Engineer: The target is an HTH LytTR-type domain-containing protein from Clostridia: MEIKTRKVNDKPLTIIIEYPILDTKTKKLIKKIEALDFVVSGNSNGKVFQIHISDIYYMEAVERKTFLYTKDEVYMTEKKLYEFEEIFRETGIIRISKSCLINMDMLYSIKQLMNSQLEATLINGEKLIVARTYLKNIKNILKENVRC

The starting minibinder is: QEAPPFEGFRLEDMELRFEPDRVRVVARFRRPDGETRELEIEVPMDRFNRGSRALIMRFFSANGVDESSFQALLDFLEALQ

The predicted pose of the binder on its target:
Amino acid sequence: MEIKTRKVNDKPLTIIIEYPILDTKTKKLIKKIEALDFVVSGNSNGKVFQIHISDIYYMEAVERKTFLYTKDEVYMTEKKLYEFEEIFRETGIIRISKSCLINMDMLYSIKQLMNSQLEATLINGEKLIVARTYLKNIKNILKENVRC
Amino acid sequence: QEAPPFEGFRLEDMELRFEPDRVRVVARFRRPDGETRELEIEVPMDRFNRGSRALIMRFFSANGVDESSFQALLDFLEALQ
């Protein structure tokens, strides 16, 4: 893959993808680039920030507030988890419990513990409870990624 | 009946590690004296999604994993395959 950049003063940021065949690898790349354009507003310390979806590890609902967990900060939003789930279903943001969505790009493992609880470990080492009824969401994303 | 390498060991946990092109299936066992053992199999992602249950079961059975541990493994794998 070759990357060329050019400074232009009278145009917005533009990404041009040239490809010989629109194969599944190229389609996945386009989807990931489209997800980078998707930002959500979140509050931290009384300030509003624009947070790229690709920077979010997971989202958690607590008492009608939604918290967005990134590498460096936790942000709050008034948007509900189902709004994120609907918008990003095809990009790898999936529900793992009533109160939690994860970014599948951040998932390291799922473990079944001795008490039959399911625990997701993210690439930053954070651990989250996975409800068994939501395992199908992970299954579906894994199948979609392999069909290429 | 031969003496299986896992005699006296009990299943402690099971973990699926997701890599770009494969899934690592890890089962960890502990004996009452504190000794631990681990079985790991790598399954290509496309095989995992097509139902690699029989392959994984045969591998663990060949290594002497107890029948009760097979049910726990089957339930976990079935939820993701």

Analyst: All structures and outcomes here are computed predictions, with nothing measured in a lab.

Engineer: The first round is E15P/A72V. Binder E15 hydrogen-bonds to target S109 and rests against S109 and K111, while A72 grazes target Q112. Does the pair undermine what the starting design does well?

Analyst: Yes, severely, by prediction. No reliable bound arrangement emerges. Proline may disrupt the binder's first strand as well as removing the hydrogen bond, though A72V could contribute.

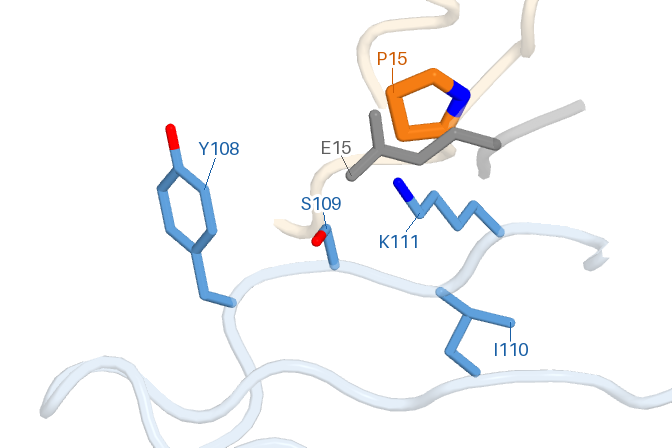
E15P beside target Y108, S109, I110 and K111, with the old side chain gray, the new one orange and target residues blue. Only one of the repeated predictions is pictured each time, with dashes for its possible hydrogen bonds; the description keeps to bonds found in a majority of the models.

Engineer: E15R/D46L changes the same glutamate, plus binder D46, which skims target V146. How does it alter the interaction?

Analyst: The predicted interaction is greatly diminished, and the binder's placement is uncertain. Arginine may repel target K111, but its effect cannot be separated from that of D46L.

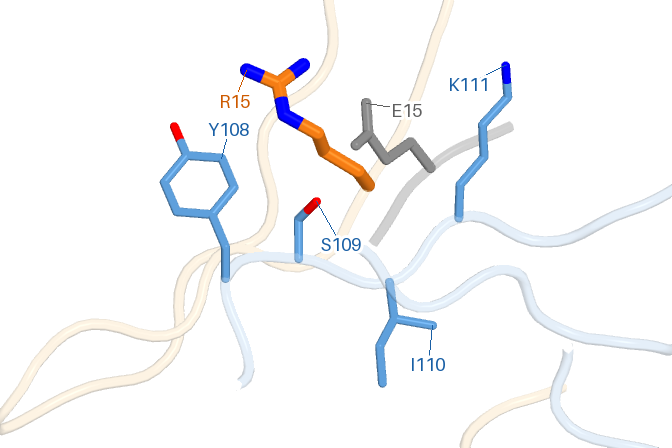
E15R with target Y108 through K111.

Engineer: In N49Y/Q81F, binder N49 hydrogen-bonds to the backbone of target L142 and touches L142 and K143, while Q81 only brushes target K139 and K143. Is binding impaired?

Analyst: Yes, predicted binding is impaired. Y49 hydrogen-bonds to the backbones of both L142 and K143, and F81 leans on L142. These added contacts don't explain the decline.

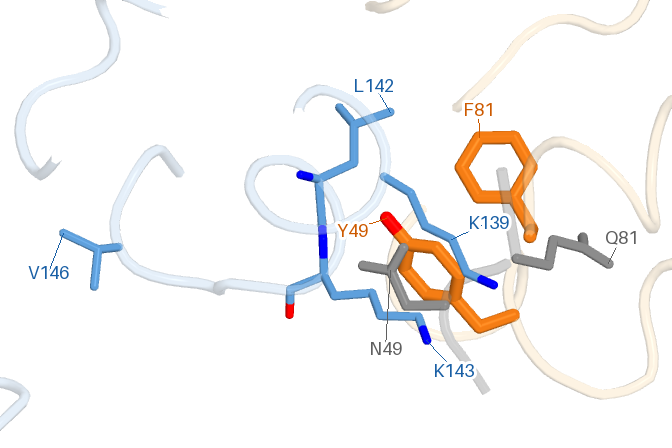
N49Y/Q81F near target K139, L142, K143 and V146.

Engineer: N49D/F76Y changes that asparagine and F76, which reaches from the binder's third helix to target I110, Q112 and L118. Is it better, worse or the same as the parent, the best design so far?

Analyst: Far worse in the prediction, with no dependable pose. A charge beside the target backbone or a hydroxyl among hydrophobic side chains could each be costly.

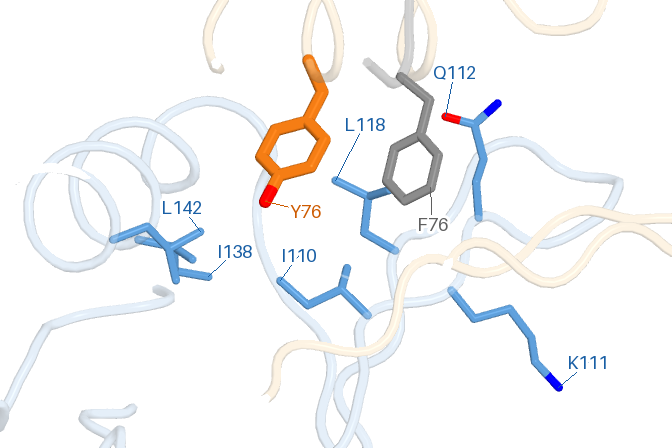
F76Y laid onto the parent's pose, near target I110, Q112, L118, I138 and L142.

Engineer: E15Q/A79H alters the glutamate beside target S109 and K111, and binder A79, just within reach of target L135 and K139. Would one anticipate weaker binding?

Analyst: Yes, much weaker binding is predicted, without a settled placement. Even glutamine, close to glutamate in shape, is part of a losing pair. That suggests the negative charge matters, although each E15 replacement comes with a second change.

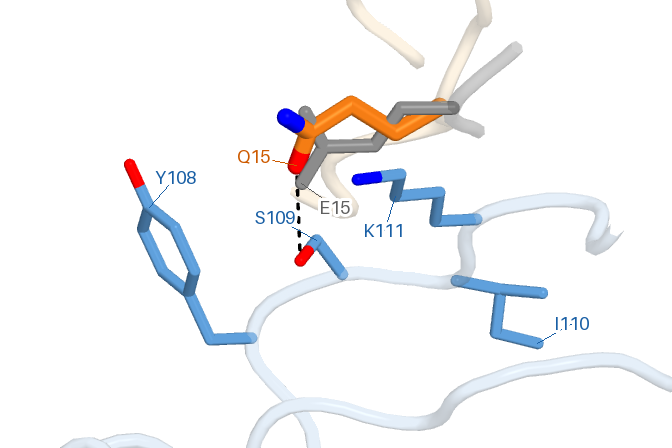
E15Q alongside target Y108 through K111.

Engineer: M45D/F76Y replaces binder M45, which lies against target L142 and V146, and again the phenylalanine on target I110, Q112 and L118. Could it cost some grip?

Analyst: Yes, the modelled grip loosens sharply, leaving no trustworthy pose. Aspartate probably suits those hydrophobic neighbours poorly, but F76Y, shared with an earlier loss, is also suspect.

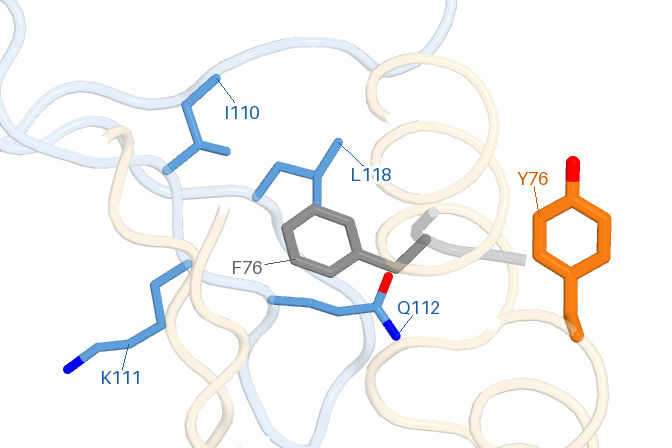
F76Y laid onto the parent's pose, near target I110, K111, Q112 and L118.

Engineer: F59H changes a residue in the binder's second helix with no consistent target contact. Does it undermine the parent?

Analyst: No, it is predicted to build on it, and this variant becomes the parent. H59 has no consistent contact either, so the interface doesn't explain the gain.

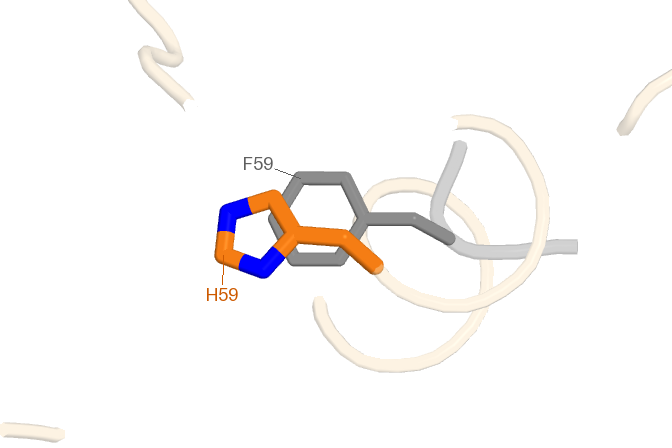
F59H, with no target residue close enough to draw.

Engineer: In R28P/F76A, binder R28 sits near the similarly charged target K111, and F76 meets target I110, Q112 and L118. What happens to the interaction?

Analyst: It is predicted to diminish greatly, with no convincing complex. Any relief of repulsion is probably outweighed by proline distorting the binder's second strand, by the missing aromatic ring, or both.

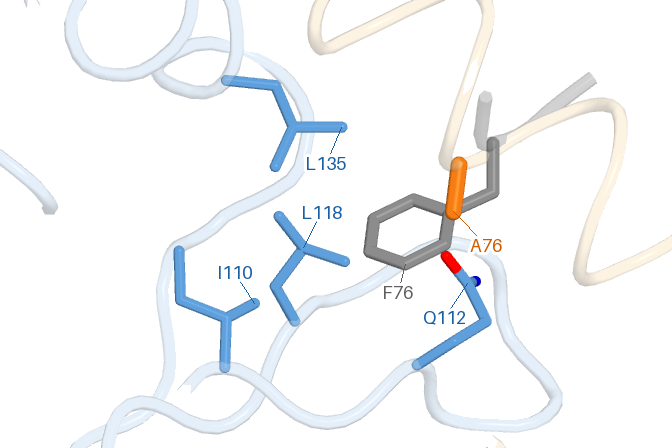
F76A facing target I110, Q112, L118 and L135.

Engineer: Binder R17 hydrogen-bonds to target Y108 and touches Y108 and S109. Does R17L impair binding?

Analyst: No, predicted binding is left about intact, and the parent stays. L17 keeps only the packing against Y108, suggesting that the hydrogen bond is dispensable.

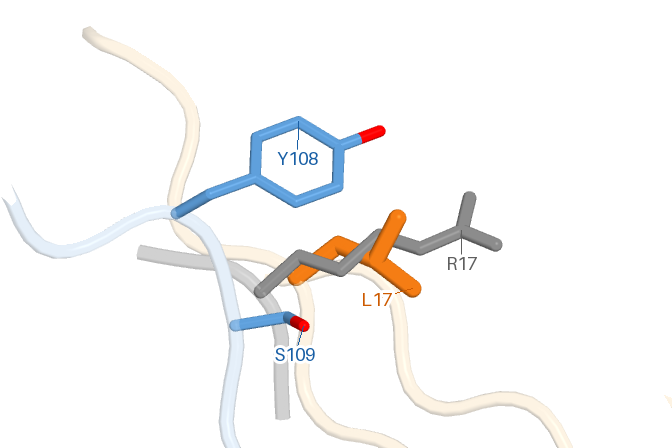
R17L beside target Y108 and S109.

Engineer: A79Q lengthens the binder alanine that grazes target L135 and K139. Is it better, worse or the same?

Analyst: About the same by prediction, so it isn't kept. Q79 hydrogen-bonds to target R132 and rests on L135. Meanwhile, binder R17 loses its bond to target Y108 and F76 its packing against target I110, perhaps offsetting the gains.

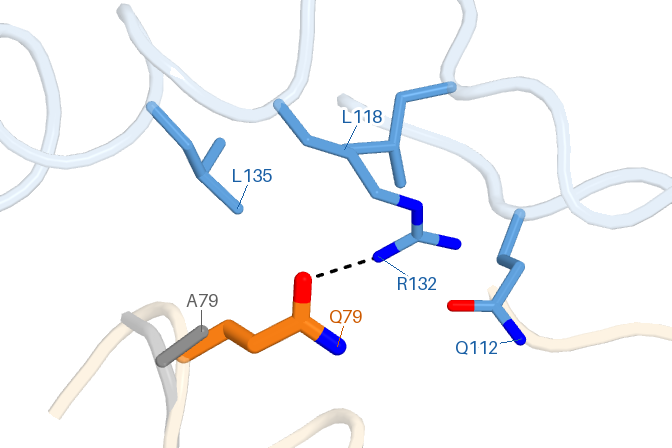
A79Q near target Q112, L118, R132 and L135.

Engineer: Take D13Y/F18N. Binder D13 forms a salt bridge with target K111 and touches L113. Binder F18 nestles among target L107, S109, I110 and L142, pairing backbones with Y108. Would one expect weaker binding?

Analyst: Yes, far weaker binding is expected, and no pose is reliable. Losing the salt bridge or putting a small polar group in a largely hydrophobic patch could be responsible.

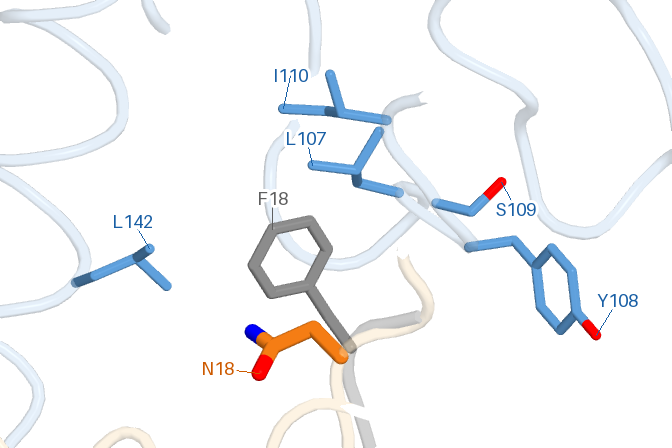
F18N laid onto the parent's pose, among target L107 through I110 and L142.

Engineer: In S68R/A79E, binder S68 has no lasting target contact, and A79 lightly meets target L135 and K139. Could the grip suffer?

Analyst: No, the predicted grip tightens, and both replacements join the parent. E79 forms a salt bridge with target R132 and touches L135, while R68 finds no steady partner and binder R17 loses its bond to target Y108. Since glutamine reaches R132 without benefit, charge pairing is a plausible reason, but S68R may contribute.

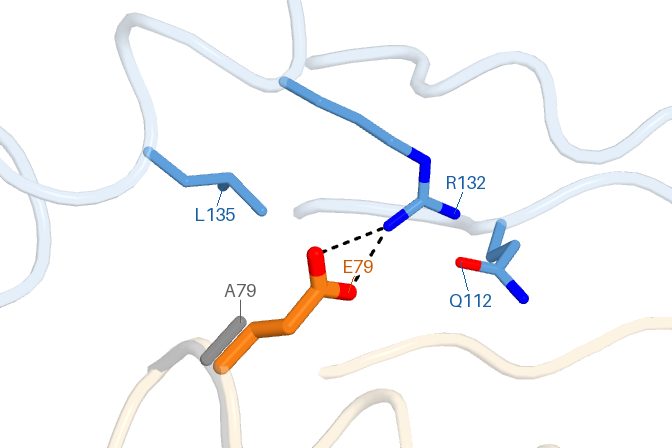
A79E with target Q112, R132 and L135.

Engineer: Binder M45 now only skims target L142 and V146. Does M45Y undermine the parent?

Analyst: No, it keeps pace in the prediction, and the parent is unchanged. Y45 settles against L142, and binder R17 regains its bond to target Y108. The position seems to tolerate a ring without profiting from it.

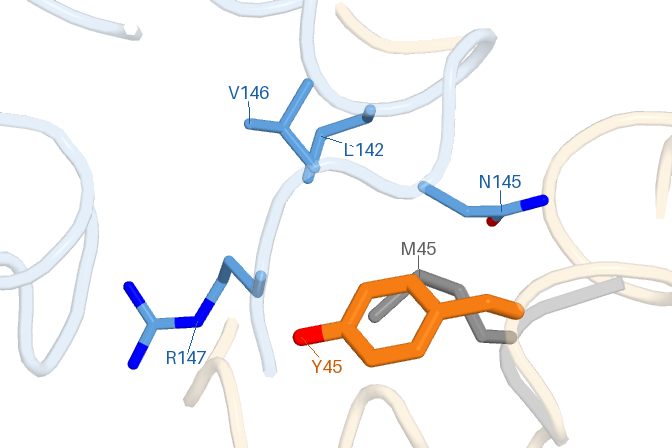
M45Y near target L142, N145, V146 and R147.

Engineer: F18L/L80W changes the phenylalanine among target L107, S109, I110 and L142, and binder L80, which lies on target L135 and I138. How does the interaction respond?

Analyst: The computed interaction is diminished. L18 keeps the backbone bond but loses S109 and I110. W80 adds target I110, K139 and L142, and binder E79 gains a backbone hydrogen bond with K139. However, binder E12 and F76 lose their packing against target M114 and L118, respectively. The redistributed bulk may shift the fit.

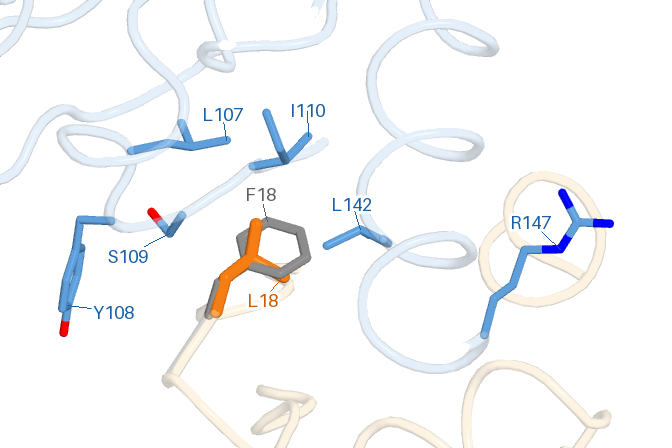
F18L among target L107 through I110, L142 and R147.

Engineer: Binder E12, on the first strand, rests against target M114. Does E12D impair binding?

Analyst: Yes, modelled binding is impaired. D12 scarcely reaches M114. Aspartate keeps the charge but is one methylene shorter, so length appears to matter.

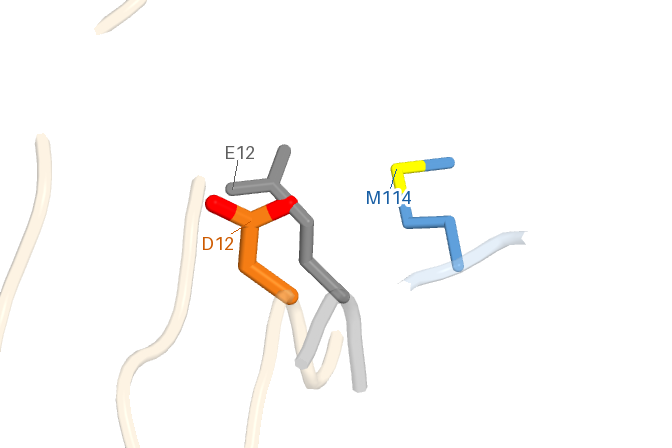
E12D beside target M114.

Engineer: M45Y/L55E changes the methionine skimming target L142 and V146, and binder L55, in the second helix without steady target contact. Is it better, worse or the same?

Analyst: Better by prediction, and both are carried forward. Y45 only grazes those same residues, E55 has no regular target partner, and binder F76 loses its packing against target L118. M45Y alone is neutral, which points to L55E or the combination, though the contacts don't say why.

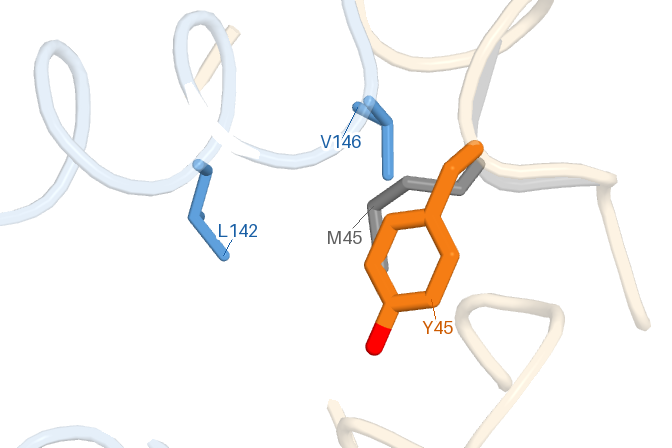
M45Y with target L142 and V146.

Engineer: In L16Y/Y45F, binder L16 pairs backbones with target I110, and Y45 brushes target L142 and V146. Would one anticipate poorer binding?

Analyst: Yes, much poorer binding is predicted. Y16 keeps the backbone bond, F45 rests on V146, and binder F76 regains target L118. But binder M14 loses its packing against target Q112, and Q81 its backbone bond with target K143. A bulkier residue at 16 might disturb the strand's seating, though Y45F may share the blame.

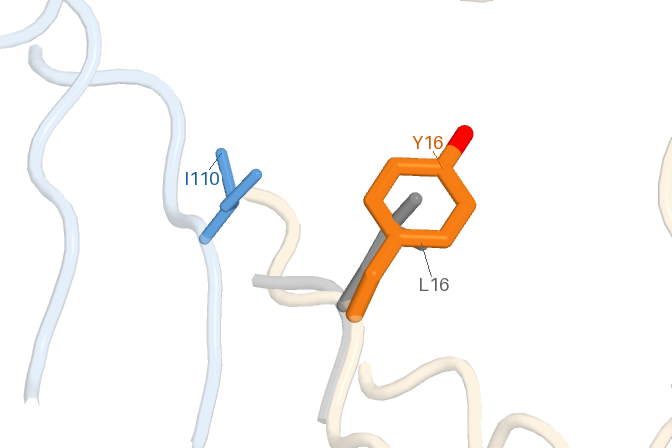
L16Y opposite target I110.

Engineer: E12Q/F70L changes the glutamate against target M114, and binder F70, in the third helix with no stable target contact. Could it cost some grip?

Analyst: No, the modelled grip tightens, and both are kept. Q12 still rests on M114, consistent with length mattering more than charge. L70 has no stable target contact, and binder N49 loses packing against target V146. The contacts don't explain the gain, and neither replacement can take sole credit.

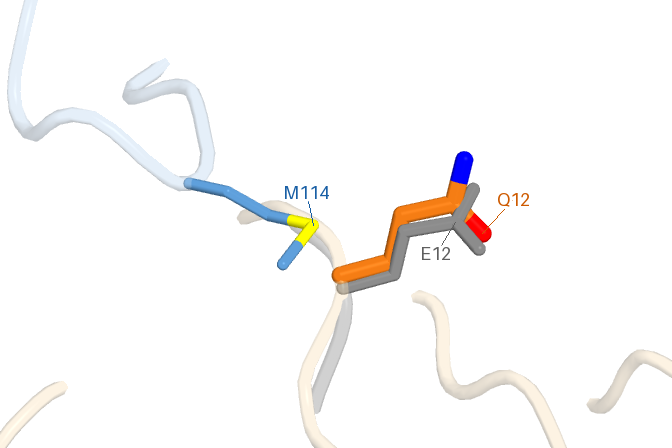
E12Q next to target M114.

Engineer: Which design is best overall?

Analyst: The one carrying E12Q/M45Y/L55E/F59H/S68R/F70L/A79E, predicted to be far better than the start, with a confidently modelled interface: QEAPPFEGFRLQDMELRFEPDRVRVVARFRRPDGETRELEIEVPYDRFNRGSRAEIMRHFSANGVDERSLQALLDFLEELQ

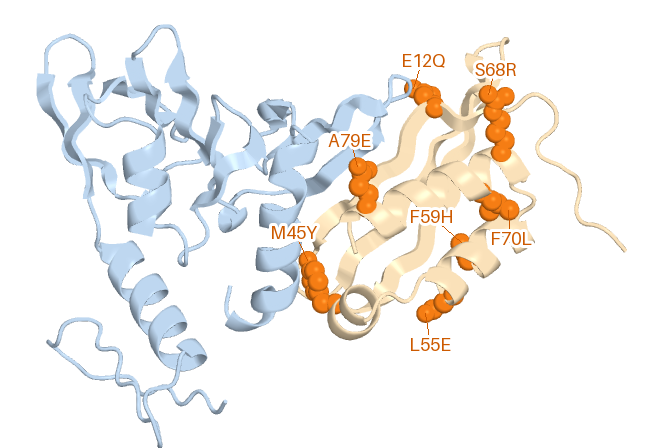
The whole final complex, with the target pale blue, the binder pale orange and side chains that differ from the start as orange spheres.

Engineer: What does this target want from a binder?

Analyst: The predictions favor a strand that pairs backbones with the target, joining binder M14, L16 and F18 to target Q112, I110 and Y108. Along it, they favor glutamate at 15 beside target S109 and K111, phenylalanine at 18 among target L107, I110 and L142, and a side chain at 12 long enough to reach target M114. Position 17 tolerates leucine.

From the binder's helices, the favored design offers N49 to the backbone of target L142, F76 to target Q112, L80 to target I110 and L135, and an acidic E79 to target R132. Positions without steady target contact also matter, as F59H shows, and extra contacts alone don't ensure a gain.

The predictions disfavor shortening position 12. They also caution against prolines in the strands, replacing E15, F18, N49 or F76, aspartate at 45, and large aromatics at 16 or 80, although those warnings all rest on paired replacements.